# Tuning a minibinder against a Megasphaera RusA endonuclease

The target, a RusA family crossover junction endodeoxyribonuclease from Megasphaera, or possibly one domain of it: MDKYNHEHYSDPTPRGALGKVMKDQAELEAIGNVVQVIVDGEPVAQGRPRFARRGAFVSVRDPEKSKAYKQLIYTKVLGLLTSGKAKQFPKGHPLFAHIISYRHIPKDLKKKDREAAESERLLPVTKPDTDNYIKIALDALNKLLFRDDSAVTTVFAEKRYSRTPRMEITVCSRYNGDCIKDLLSEAVEER

The starting minibinder, 64 residues long: SEEEEARIEALLQELIREFPESVGLDPDEVPGSDEETEAFFEFVIEEFAKRGIPIGNLKADWDQ

Predicted structure:
Amino acid sequence: MDKYNHEHYSDPTPRGALGKVMKDQAELEAIGNVVQVIVDGEPVAQGRPRFARRGAFVSVRDPEKSKAYKQLIYTKVLGLLTSGKAKQFPKGHPLFAHIISYRHIPKDLKKKDREAAESERLLPVTKPDTDNYIKIALDALNKLLFRDDSAVTTVFAEKRYSRTPRMEITVCSRYNGDCIKDLLSEAVEER
Amino acid sequence: SEEEEARIEALLQELIREFPESVGLDPDEVPGSDEETEAFFEFVIEEFAKRGIPIGNLKADWDQ
């Protein structure tokens, strides 16, 4: 054993053949890594930052509602990481993010429209905008689940209605074709 | 268990409040530099160790 397989002929540094094997294994683990987060409650989109004067300086602040929601997402993901149910993605690995915002069904909808919303045939076409849901989700995950959200090369985001308002976030490797295919197929399948 | 998860989540919220600048939930409380973020994660790891709570997959250093 000591002269075959992964026990090297001498004590090579991690940069040699052993280092390449460890790097290749880390890439394979990243490709298979899938993180899913469900945040219960009405989804909050990124609001416009506020400006506050502090003496000679101008500070920029998120609206309180956006800040609270980012912290909720952050806490959920940090909990998954500390419990071992999720793993961080390595620096520089291309990522795919799927973000579904399930909004409450308005009470003033007529019966026909309410039934359509409950079956996800009627979709929200009102504020908040989808890009602001994307922003709040990625901002909350930045430097937590991945080092830099610049690694997110592909985003698939949806707005829907549900009796169970929530945000669902799935992050996986951009190279995890099976995961991406399943997510996209679910979104485009006819009912 | 759900009770253990709720207790861990409450602990994490408390730790976040002690390190608000590191979490970066406001632009002026911008996610710290990589060093500040790593310091927060080391803080979490240390606090878990003090309480005898296993740390799962959280890593402070991305290059490892």

The site included a target helix presenting Tyr74, Leu78, Leu81 and Thr82, and a neighbouring target loop from Lys143 to Arg147. The binder covered it with two helices, their connecting loop and a C-terminal tail. All structures and binding effects here were predicted by a model, and none is an experimental result. Each step added mutations to the best design so far.

## The first helix and the hydrophobic contacts

The first step put arginine in place of Leu12 and threonine in place of Ile16, which had rested on target Leu78 and Tyr74, respectively. The pair was predicted to impair binding and was dropped. Arg12 reached target Thr82, Thr16 made only glancing contact, and the helix lost its salt bridges to target Lys76 and Lys85. Removing both hydrophobic groups may have unseated it.

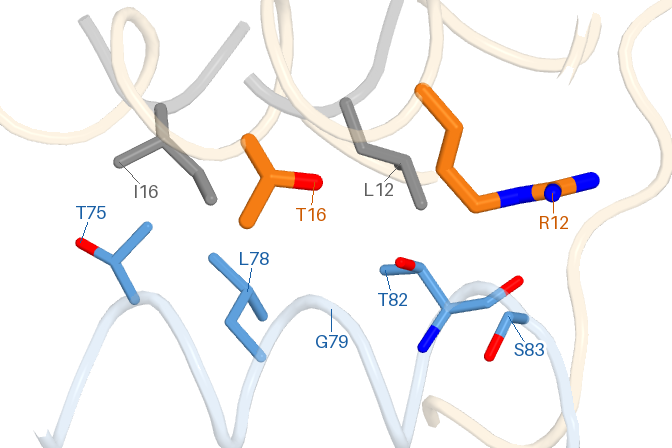
Arginine in place of Leu12 and threonine in place of Ile16 near target Thr75, Leu78 and Thr82, with old side chains gray, new ones orange and target residues blue. Throughout, dashed lines are the polar contacts of just the one model drawn; the text follows the consensus of the predictions, so the two can differ.

Next came glutamine in place of Phe41 and tyrosine in place of Trp62. Both originals touched target Leu144, and the tryptophan also lay against target Gln88, Lys143, Phe146 and Arg147. Predicted binding was severely impaired, so neither stayed. The new side chains hydrogen bonded to the target loop's backbone but no longer packed against Leu144, suggesting that polar bonds were a poor exchange for covering that leucine.

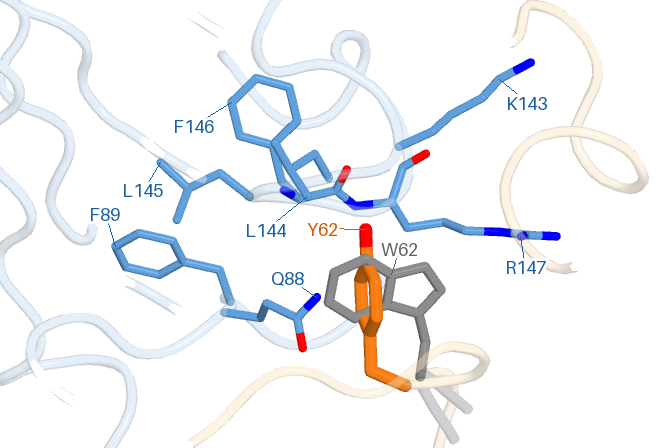
Tyrosine in place of Trp62, beside target Gln88 and Lys143 to Arg147.

Glutamine in place of Trp62 altered the same loop contact, alongside threonine in place of Lys59, whose backbone bonded to target Gln88. This was predicted to impair binding greatly and was discarded. The binder could not be placed reliably, so loss of the aromatic ring was only a plausible cause.

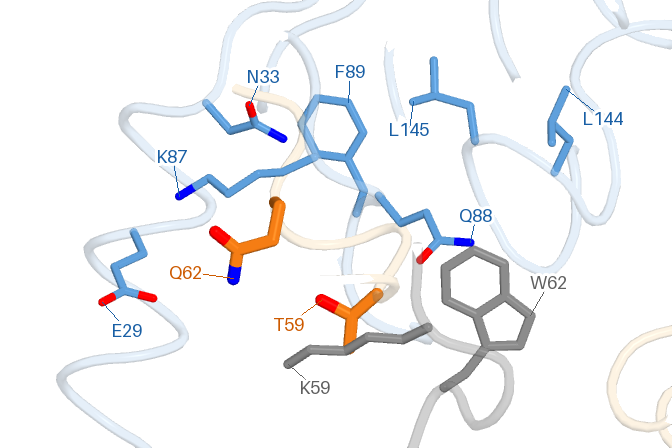
Glutamine in place of Trp62 and threonine in place of Lys59, overlaid on the earlier pose near target Gln88 and Leu144.

The fourth step used valine in place of Ile8, which grazed target Thr82, and asparagine in place of Gln13, which leaned on target Thr75. Predicted binding hardly moved, and the starting design remained. Val8 still grazed the surface, while Asn13 hydrogen bonded to target Gln71 and Thr75, perhaps only repaying the cost of displacing water.

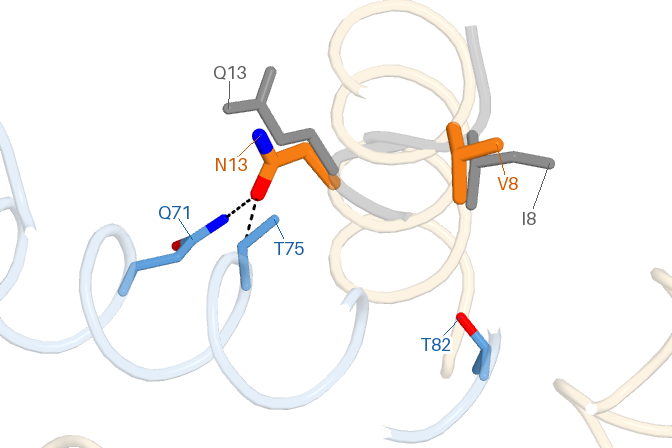
Valine in place of Ile8 and asparagine in place of Gln13, with target Gln71, Thr75 and Thr82.

Histidine in place of Phe48 was paired with alanine in place of Leu58. Both originals touched target Thr82, and the leucine also met target Leu78 and Leu81. A large predicted impairment of binding ruled the pair out. No dependable bound arrangement emerged, though a more polar ring and a much shorter side chain would probably cover this patch poorly.

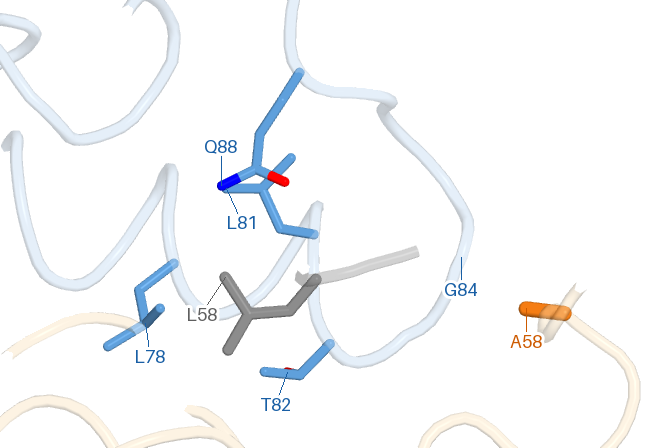
Alanine in place of Leu58, overlaid on the earlier pose near target Leu78, Leu81 and Thr82.

Valine in place of Leu12 and asparagine in place of Phe41 changed the contacts with target Leu78 and Leu144, respectively. They were predicted to impair binding and were not kept. Val12 touched target Thr75 and Leu78, Asn41 bonded to the backbone of target Lys143, and the binder shifted. Again, an amide seemed a poor substitute for the ring.

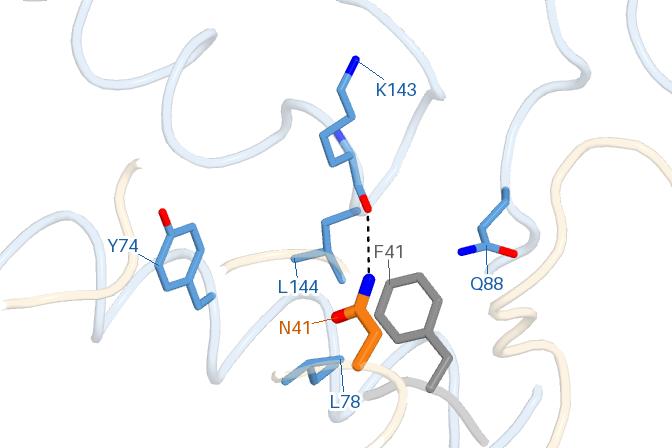
Asparagine in place of Phe41, near target Leu78, Lys143 and Leu144.

## The tail and the binder's central segment

Step seven placed alanine in place of Gly56, whose backbone bonded to that of target Thr82, and threonine in place of Asp63, a salt bridge partner of target Arg147. Binding was predicted to stay about the same, and neither was adopted. The backbone bond survived and the salt bridge disappeared, hinting that this charge pair contributed little.

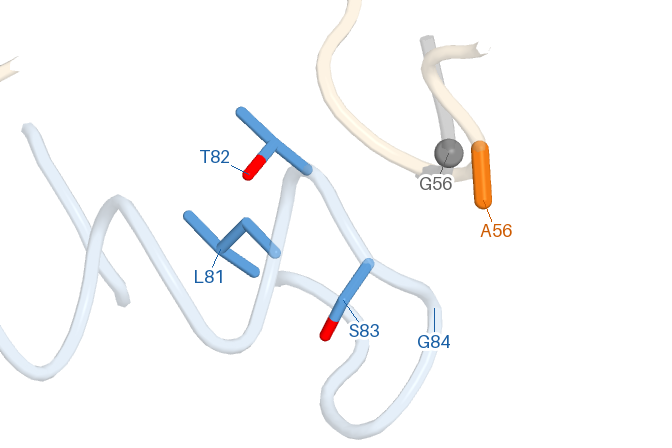
Alanine in place of Gly56, beside target Leu81 to Gly84.

Then came aspartate in place of Leu25, which lay against target Gln71, and phenylalanine in place of Thr37, which met target Lys143. The combination was predicted to impair binding sharply and was set aside. Phe37 kept the lysine contact, while Asp25 only brushed target Lys67. Lost packing or extra charge in an already acidic binder loop could have been responsible, as could the bulkier ring.

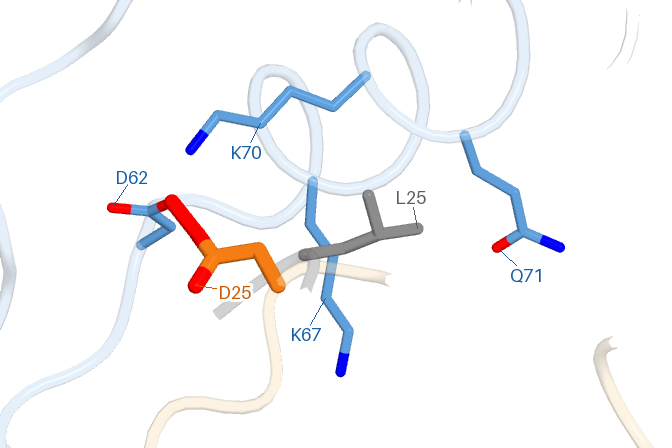
Aspartate in place of Leu25, near target Asp62, Lys67 and Gln71.

Phenylalanine in place of Leu12 and leucine in place of Phe40 swapped two side chains that shared target Leu78, with Phe40 also touching target Tyr74. The swap greatly impaired predicted binding and was rejected. The binder's position became uncertain, so contacts offered no explanation, but shape evidently mattered beyond overall hydrophobicity.

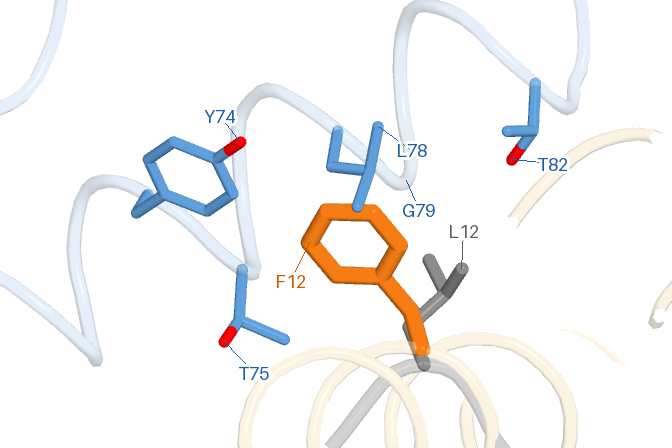
Phenylalanine in place of Leu12, overlaid on the earlier pose near target Tyr74 and Leu78.

The tenth step combined alanine in place of Ile55, which rested on target Thr82, with phenylalanine in place of Trp62, the ring against the target loop. This pair was predicted to improve binding and became the best design so far. Ala55 made only light contact, while Phe62 retained target Gln88, Phe146 and Arg147. A compact ring lacking tyrosine's hydroxyl may have fitted more easily, although neither mutation was tested alone.

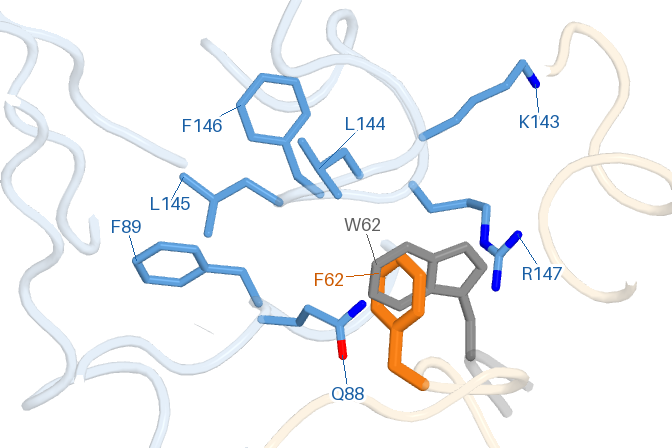
Phenylalanine in place of Trp62, with target Gln88, Phe146 and Arg147.

## The connecting loop and its neighbours

That design received isoleucine in place of Val30, which had no consistent target contact, and threonine in place of Ser33, which skimmed target Lys143. Predicted binding was essentially unchanged, so the pair was left out. Ile30 reached target Lys70 and Tyr74 and Thr33 stayed peripheral, but the added packing brought no clear benefit.

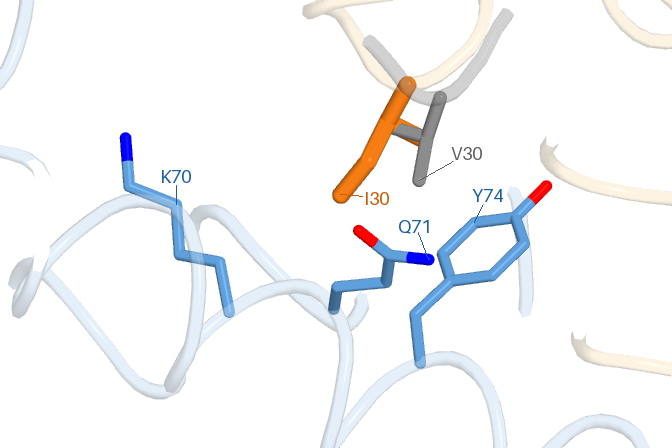
Isoleucine in place of Val30, near target Lys70, Gln71 and Tyr74.

Phenylalanine in place of Leu12, over target Leu78, was then combined with phenylalanine in place of Ala60, which scarcely reached target Arg147. These were predicted to impair binding heavily and were abandoned. There was no trustworthy complex to inspect. Both Phe12 variants had now behaved this way, suggesting crowding there without proving it.

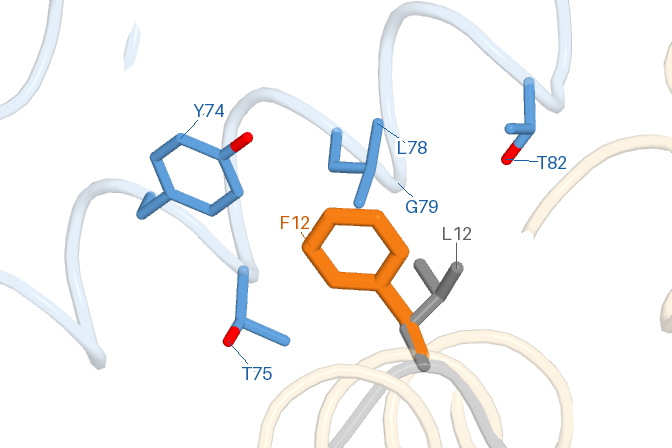
Phenylalanine in place of Leu12, overlaid on the earlier pose beside target Thr75, Leu78 and Gly79.

Isoleucine in place of Val30, still without a steady partner, returned with valine in place of Asp63, which touched target Lys91 and paired with target Arg147. Binding was predicted to improve, and both were carried forward. Ile30 lay against target Lys70, Gln71 and Tyr74, while Val63 met target Lys143 and bonded through its backbone to target Arg147. Since Ile30 had brought no gain alongside Thr33, the benefit probably involved Val63 or the combination.

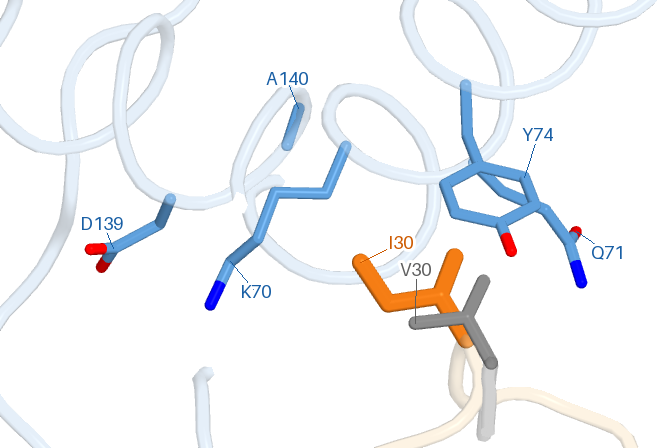
Isoleucine in place of Val30, with target Lys70, Tyr74 and Asp139.

## The two helices and the acidic loop

Glutamine in place of Thr37, now just grazing target Lys143, came with tryptophan in place of Phe41, which covered target Leu144. The prediction was for greatly impaired binding, and both were dropped. No reliable placement was found. Tryptophan may have been too large, though the glutamine could also have contributed.

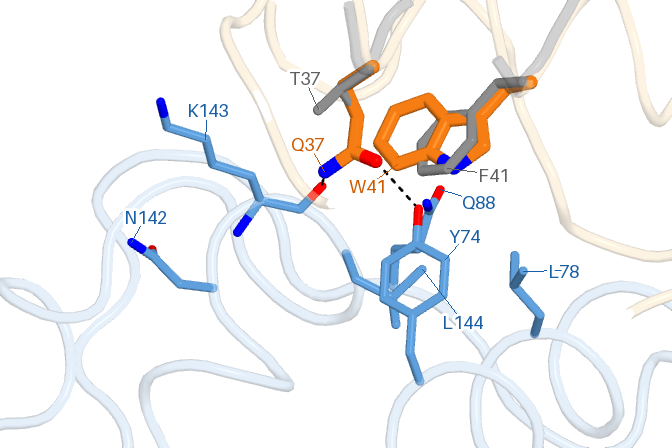
Tryptophan in place of Phe41 and glutamine in place of Thr37, near target Lys143 and Leu144.

By now binder Ile16 touched target Gln71 and Thr75, and binder Asp26 formed salt bridges with target Arg61 and Lys67. Valine in place of Ile16 and asparagine in place of Asp26 left predicted binding about level and were not retained. Val16 kept the glutamine contact and Asn26 had no lasting partner. A new backbone bond from binder Gly32 to target Lys143 may have offset the losses.

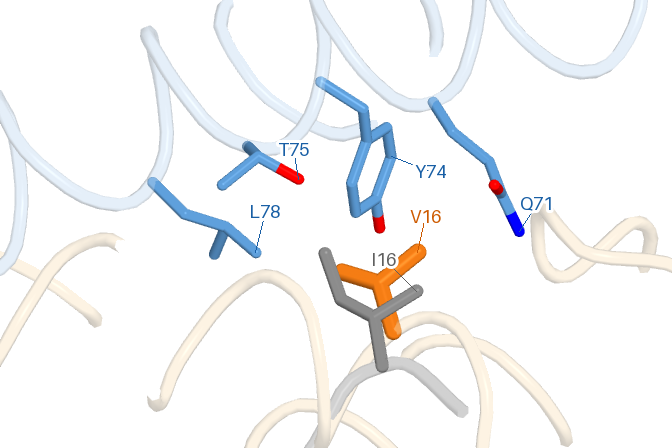
Valine in place of Ile16, near target Gln71, Tyr74 and Thr75.

Asparagine in place of Ile8, at the fringe of target Thr82, accompanied threonine in place of Ile16, which sat on target Gln71 and Thr75. Together they were predicted to improve binding and joined the best design so far. Asn8 hydrogen bonded to target Thr82, a plausible source of the gain, while Thr16 touched only lightly. Its tolerance here suggested that Arg12 had been the larger problem in the first step, although the backgrounds differed.

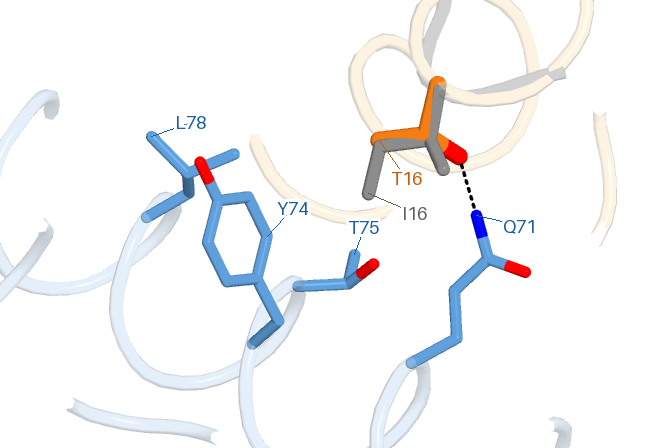
Threonine in place of Ile16, near target Gln71, Thr75 and Leu78.

Step seventeen put alanine in place of Ser1, which brushed target Lys85, and leucine in place of Asp26, which paired with target Lys67. This was predicted to impair binding and was not kept. Ala1 stayed marginal and Leu26 found no stable contact. Because asparagine had been tolerated there, an exposed hydrophobic group seemed a likelier cause than the lost salt bridge alone.

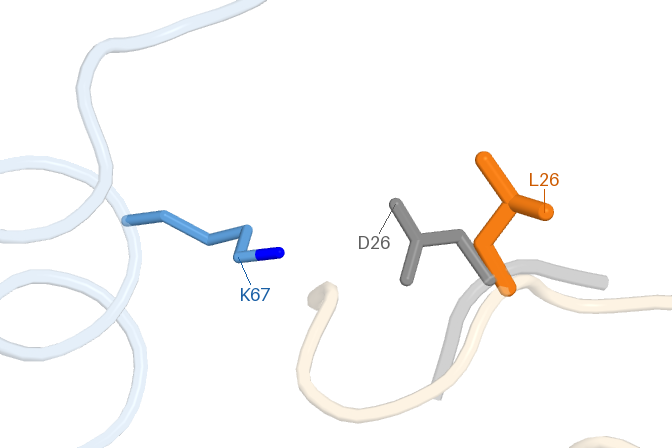
Leucine in place of Asp26, beside target Lys67.

## The interface as a whole

The overall best design came from step sixteen. It carried Asn8, Thr16, Ile30, Ala55, Phe62 and Val63, which together were predicted to improve binding greatly over the start.

Its sequence: SEEEEARNEALLQELTREFPESVGLDPDEIPGSDEETEAFFEFVIEEFAKRGIPAGNLKADFVQ

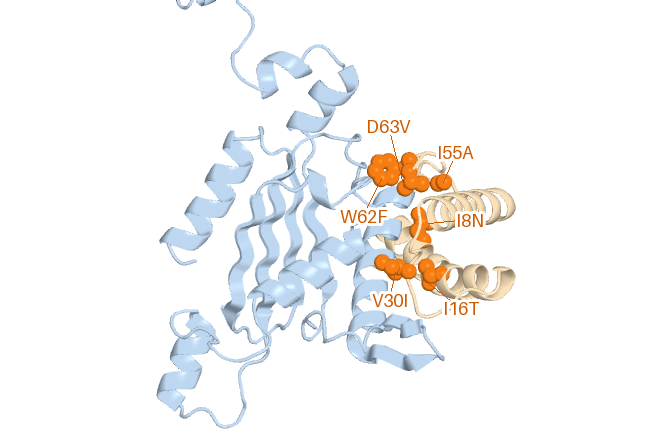
The final complex, with the target pale blue, the binder pale orange and side chains that differ from the start as orange spheres.

Mutations always came in pairs, so preferences at single positions remained inferences. The predictions favored closely fitted hydrophobic groups: binder Leu12, Phe40, Phe48 and Leu58 over target Tyr74, Leu78 and Thr82, and binder Phe41 and Phe62 against the target loop around Leu144. Backbone bonds from binder Gly56 and Asn57 held the tail to the target helix.

Around that core, they favored a small hydrogen bonding side chain at binder position 8, branched nonpolar ones at 30 and 63, and a polar one at 26, while 16 and 55 could be small. The changes to avoid were those found in the disfavored pairs: polar replacements at 41, 48 or 62, shrinking Leu58, enlarging Phe41, altering the size or charge of Leu12, and adding an acid at 25.